Client: The target is a DUF721 domain-containing protein from Flavobacteriales, and the binder is a nanobody.

Target sequence: MFAFMKSNREPYAGWMMWLQIHYLRSMERNDAKPLKAAIQQFIRAHRMQGKLDEVDVVKAWGVVFGVFVEKQTRSLRLQLDGKLWVKLDSGPLKEELMMAKGKMVDLLNEELGRPLIKEIVIQ

Starting nanobody: QVQLQESGGGLVQAGGSLRLSCAAAGRTLRLIEMGWFRQAPGKEREFVGTMHLRLGFKYYADSVKGRFIISRDNAKNTVYLQMNSLKPEDTAVYYCAADLSKIPGADDYDYWGQGTQVTVSS

Structure prediction before any mutation:
């Protein structure tokens, strides 16, 4: 007697789990190569999206904070967890912006059109 | 598309005070930052201070820190420079400058006022 489970219809999470299951089963068959390649291509696309998000954040930084802050900014690094690491040339500017980190997150996400930034860390 | 007008300059004795105004008119919706610069005769333009209009932070050059205060009128697109304990070396033409949120990586402020003269006598 076979138990029938209703599949998860969530477009993203359910599809990912189905891919993992089918990948494992296809490795027991002679045709595992095409499914493995599809999974690896999906992983590469996800990593590329992280790099494209960082470019968008770098552009939003200048648009939102203006010329003075941008000239003082040495580097921006966006982690996949949404943590934005900021290195500034000026200690006094760092002190001023530390007091405004929450507002900075709000302004950046507003410019980006989505909640990509979760936290700003100023070095 | 944005016009900046400085006012409030004049002649003052050393140790005195002046308050400069910079009124922004025109398409001011996207203003991010307004700053103050000064240029003495025969010298290069010098940064004085800036205010970010959305974050509210302020930043000052070392030469004026503690003596000059930037503030704004939220009901009007006007930024002020309160100059206290003035010295003869503060004598210069003072310029207002503004930046908008449309050009990432810009080298300079988008808009500049015509300037107002401040003269501090001994």
């Amino acid at each position: 007697m076979f138990a029938f489970m209703k599949s998860n219809r969530e477009p993203y999470a359910g599809w990912m789990m189905w891919l993992q299951i089918h990948y494992l089963r296809s490795m027991e068959r002679n045709d595992a190569k095409p499914l493995k390649a599809a999974i690896q291509q999906f992983i590469r696309a996800h990593r590329m999206q992280g790099k494209l998000d960082e470019v968008d954040v770098v552009k939003a930084w200048g648009v939102v904070f203006g010329v003075f802050v941008e000239k003082q900014t040495r580097s921006l690094r966006l982690q996949l967890d949404g943590k934005l690491w900021v290195k500034l040339d000026s200690g006094p500017l760092k002190e001023e912006l530390m007091m405004a980190k929450g507002k900075m997150v709000d302004l950046l996400n507003e410019e980006l059109g989505r909640p990509l930034i979760k936290e700003i860390v100023i070095q | 598309q944005v016009q900046l007008q400085e006012s409030g300059g004049g002649l003052v004795q050393a140790g005195g005070s002046l308050r400069l105004s910079c009124a922004a008119a025109g398409r001011t919706l996207r203003l991010i930052e307004m700053g103050w610069f000064r240029q003495a005769p025969g010298k290069e333009r010098e940064f004085v201070g800036t205010m970010h209009l959305r974050l509210g932070f302020k930043y000052y050059a070392d030469s004026v820190k503690g003596r000059f205060i930037i503030s704004r009128d939220n009901a009007k697109n006007t930024v002020y420079l309160q100059m206290n304990s003035l010295k003869p070396e503060d004598t210069a033409v003072y310029y207002c400058a503004a930046d908008l949120s449309k050009i990432p990586g810009a080298d300079d402020y988008d808009y500049w006022g015509q300037g107002t003269q401040v003269t501090v006598s001994s």

Where is the site?

Consultant: It is mostly helical, spanning target V63 to K71 and a neighboring face from P92 to L107. Numbering is sequential along each chain, not an antibody scheme. All structures and effects here are computed, not measured, with each outcome resting on how a prediction model scores the interface.

Client: What does E33D+R54S+A106M do to the starting nanobody?

Consultant: It is predicted to impair binding. In the baseline, binder E33 hydrogen-bonds to the backbone of target F68, while binder R54 lies against target L107 and forms a salt bridge with E110. Shorter side chains may not reach, and methionine adds bulk at the interface edge. No reliable pose emerges, so the cause stays open.

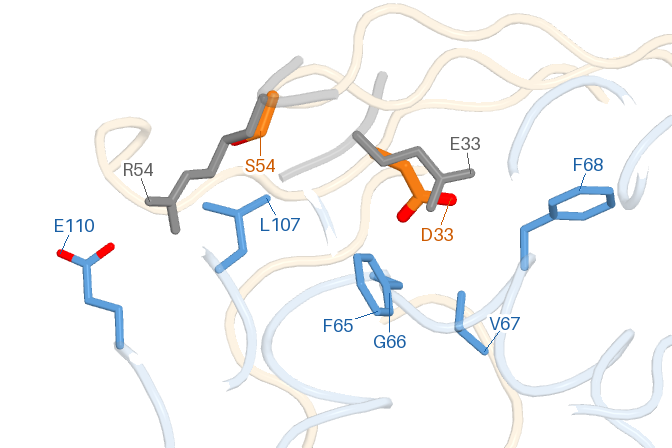
R54S and E33D near target F65 to F68, L107 and E110, with old side chains gray, new ones orange and target residues blue. The close-ups each come from a single predicted structure, whose polar contacts are dashed; the description keeps to bonds found in a majority of the models.

Client: And D99M alone?

Consultant: The calculation strongly disfavors it. D99, in the binder's CDR3, rests against target V67 and hydrogen-bonds to its backbone. Methionine cannot replace that carboxylate bond, which plausibly explains why the nanobody is no longer placed with confidence.

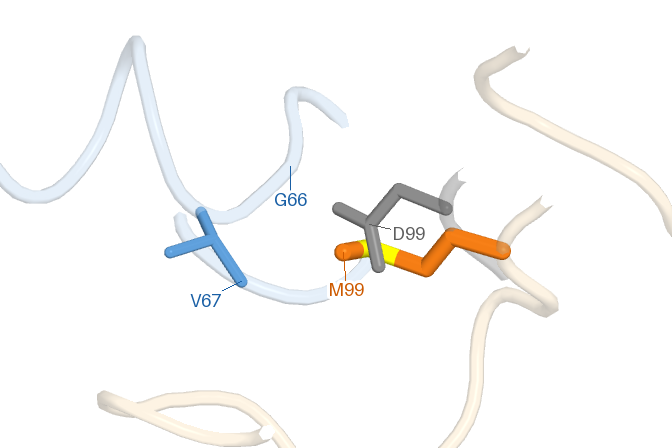
D99M beside target G66 and V67.

Client: What about I32Y+F57D+D99E?

Consultant: That design is far inferior by the score. Binder F57 normally covers target V69, L93, E96 and L97, where aspartate would put a charge among hydrophobic groups and beside another acid. The other changes enlarge the binder residues touching target F65, G66 and V67. With the pose uncertain, any of them could contribute.

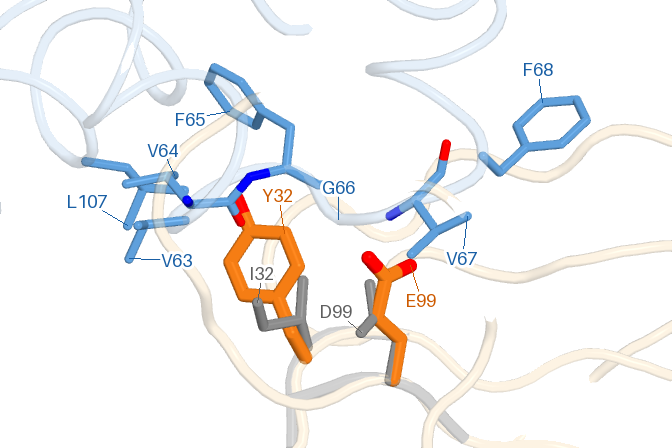
I32Y and D99E, laid onto the baseline pose, near target V63 to F68 and L107.

Client: How does R54H+L55Y fare?

Consultant: It is predicted to bind much more weakly. Binder L55, in CDR2, nestles among target F65, K103, M104 and L107. Tyrosine may be too large there, but there is no dependable pose, and its effect cannot be separated from the histidine's.

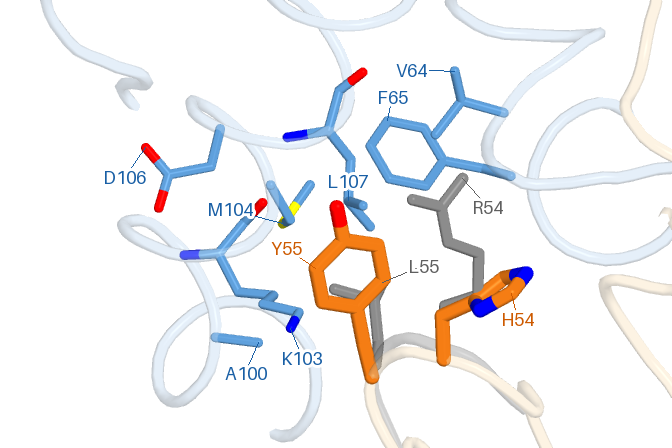
L55Y and R54H, laid onto the baseline pose, near target F65, K103, M104 and L107.

Client: And F57Y+D99T?

Consultant: This pair is predicted to destabilize the complex greatly. The new geometry is unresolved, but tyrosine would bring a hydroxyl to the largely nonpolar patch around target L93 and L97, and threonine may fail to reproduce aspartate's bond to the target V67 backbone.

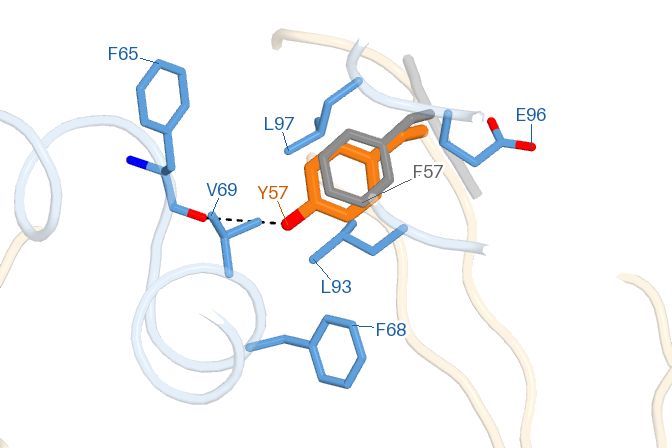
F57Y among target F68, V69, L93, E96 and L97.

Client: What happens with L55I+Y59W?

Consultant: It is inferior by the score, so the starting design remains the baseline. Binder Y59 touches target F68, P92 and L93 and hydrogen-bonds to S90. Tryptophan is bulkier and lacks that hydroxyl, while isoleucine branches closer to the backbone than L55. Either might fit poorly, though no trustworthy pose shows how.

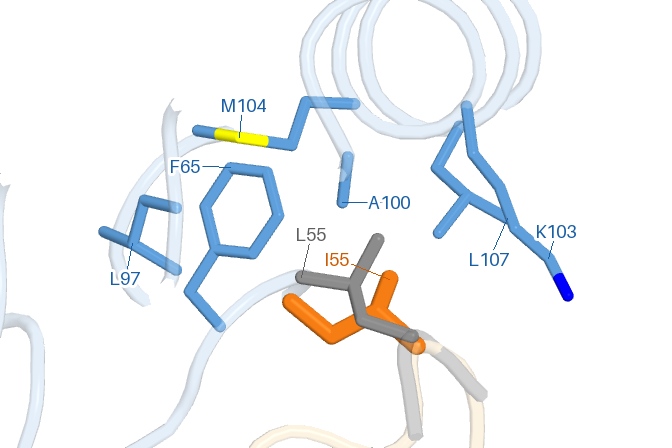
L55I among target F65, K103, M104 and L107.

Client: What does R54I do?

Consultant: It is predicted to improve binding and becomes the baseline. Arginine's contact with target L107 and salt bridge to E110 give way to a hydrogen bond from the binder's backbone to target K103. Elsewhere, binder Y109 settles against target V67. The salt bridge appears dispensable, and the gain may come from how the loops sit rather than from contacts of the isoleucine side chain.

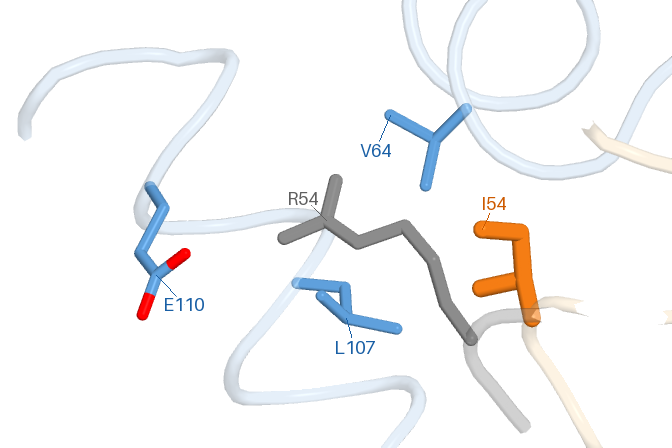
R54I near target V64, L107 and E110.

Client: On that baseline, what about A106G?

Consultant: The score is essentially unchanged, and the change is not kept. Alanine and glycine both only graze target V67 and E70, so the methyl group seems to contribute little.

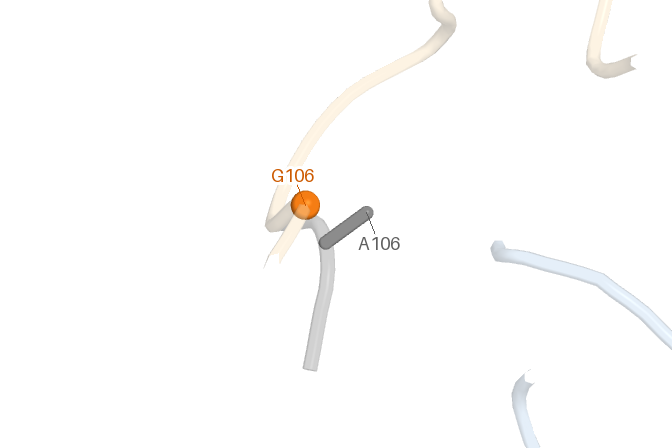
A106G, with no target residue close enough to be drawn.

Client: And K102N+D107F?

Consultant: The calculation disfavors it heavily. Binder F107 keeps the backbone hydrogen bond to target K71 and adds packing against E70 and K71, while binder position 102 still just brushes target V63. These contacts do not explain the loss.

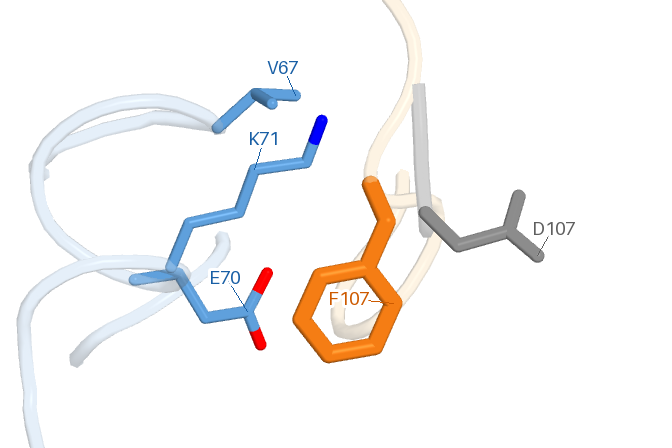
D107F beside target V67, E70 and K71.

Client: How about E33A+K102R+A106G?

Consultant: Predicted binding is about the same, so the baseline stands. Binder R102 reaches target G62 and forms a salt bridge with E70. Meanwhile, A33 gives up glutamate's contact with target F68, G106 makes no lasting contact, and binder D99 loses its packing against target V67. Gains and losses may cancel.

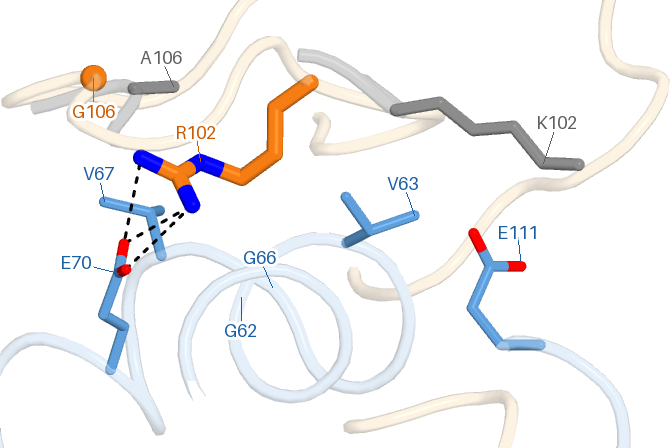
K102R and A106G near target G62, V63, V67 and E70.

Client: What does F57Q do?

Consultant: It is predicted to impair binding severely. The binder's phenyl ring lies across target L93, E96 and L97, and with glutamine there is no convincing pose. This isolated change suggests that the patch needs a broad hydrophobic partner, which a flexible polar side chain cannot supply.

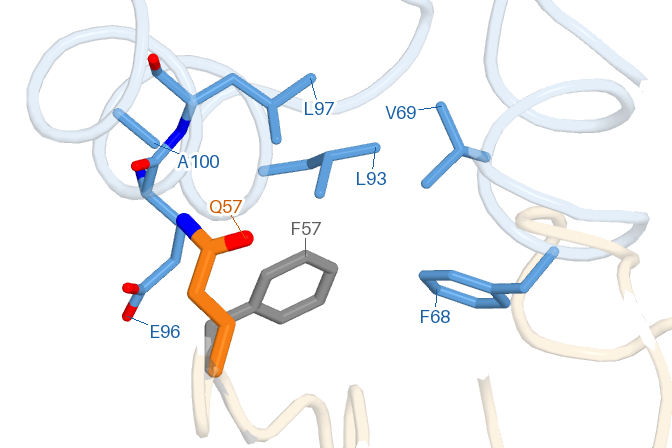
F57Q, laid onto the baseline pose, near target F68, L93, E96 and L97.

Client: And G105P+D107L+D108N?

Consultant: By the score, it is far inferior. This stretch of the binder's CDR3 skims target V67, E70 and K71, with a hydrogen bond from the D107 backbone to K71. Proline may distort the loop, and removing both acids could reduce attraction to that lysine, but the pose is too uncertain to tell.

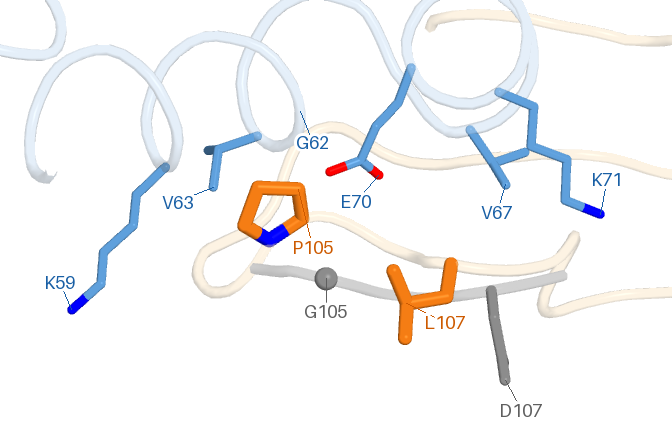
G105P and D107L, laid onto the baseline pose, near target V63, V67, E70 and K71.

Client: What about Y59L+D107S?

Consultant: The calculation favors it, and both changes join the baseline. Binder L59 loses tyrosine's hydrogen bond to target S90 but still meets F68, P92 and L93, and now E96, while binder F57 leaves target F68. Binder S107 lacks the earlier backbone bond to target K71, but neighboring D108 forms a salt bridge with that lysine. Either change could account for the gain.

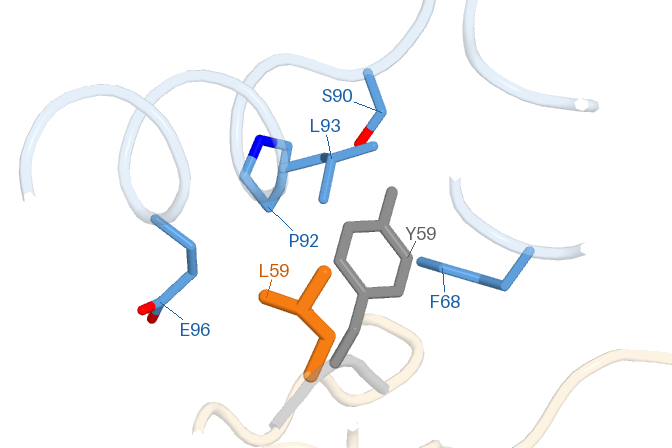
Y59L among target F68, S90, P92, L93 and E96.

Client: How does H52N+K58T+L59I fare?

Consultant: It is predicted to bind more tightly and becomes the baseline. Binder N52 keeps histidine's hydrogen bond to the target F65 backbone without the ring's packing. I59 retains target F68 and P92, and T58, like the lysine, hardly reaches target E96. Binder E33 gains a bond to the target V67 backbone, although I32 and D99 lose touch with target G66. Smaller side chains may permit better backbone bonding, but no change can be credited alone.

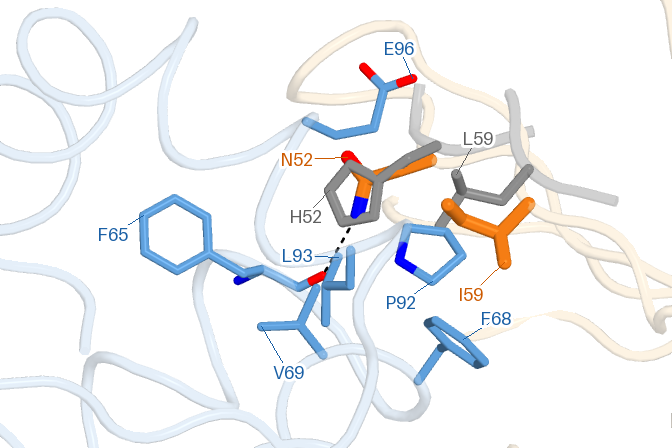
L59I and H52N near target F65, F68, P92 and L93.

Client: And I54T+F57L+S107N?

Consultant: It is predicted to destabilize the complex markedly and is not kept. Binder L57 scarcely reaches target E96 and L97 and loses L93, while binder L55 slips off target K103 and M104. T54 gains contacts with target V64 and L107, and binder N107 keeps the backbone bond to target K71 that serine makes in this baseline. Leucine may be too small to replace the ring, though the other changes could share the blame.

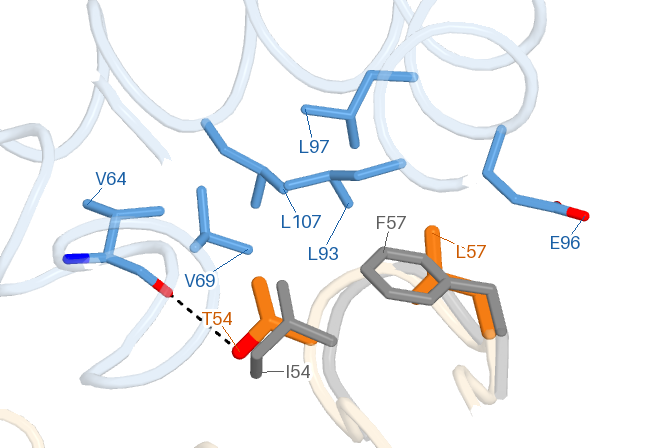
I54T and F57L near target V64, L93, E96, L97 and L107.

Client: Which design is best overall?

Consultant: The one carrying H52N+R54I+K58T+Y59I+D107S. It is far superior to the start by the score, and its interface is confidently predicted.

Its sequence: QVQLQESGGGLVQAGGSLRLSCAAAGRTLRLIEMGWFRQAPGKEREFVGTMNLILGFTIYADSVKGRFIISRDNAKNTVYLQMNSLKPEDTAVYYCAADLSKIPGASDYDYWGQGTQVTVSS

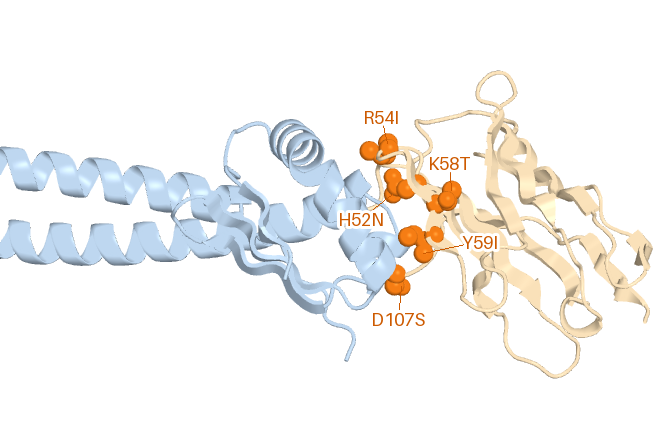
The whole final complex, with the target pale blue, the binder pale orange and side chains that differ from the start as orange spheres.

Client: What does this target want from a binder?

Consultant: The predictions favor a hydrophobic CDR2 face: phenylalanine at binder 57 over target L93 and L97, and leucine at 55 against target F65 and M104. Binder F47, T50 and an aliphatic residue at 59 gather around target F68, and isoleucine is preferred to arginine at binder 54.

They also favor polar groups that meet the target backbone from F65 to F68. Binder D99 has the clearest support, joined by N52 and E33, although E33 is replaceable in one combination. Binder I32, P104 and Y109 add packing against target F65, V63 and V67, respectively.

The calculations argue against polar or smaller residues at binder 57 and against replacing D99. On the weaker evidence of combined changes, they also discourage altering L55 or putting a large hydrophobic residue at binder 107, where serine is accommodated.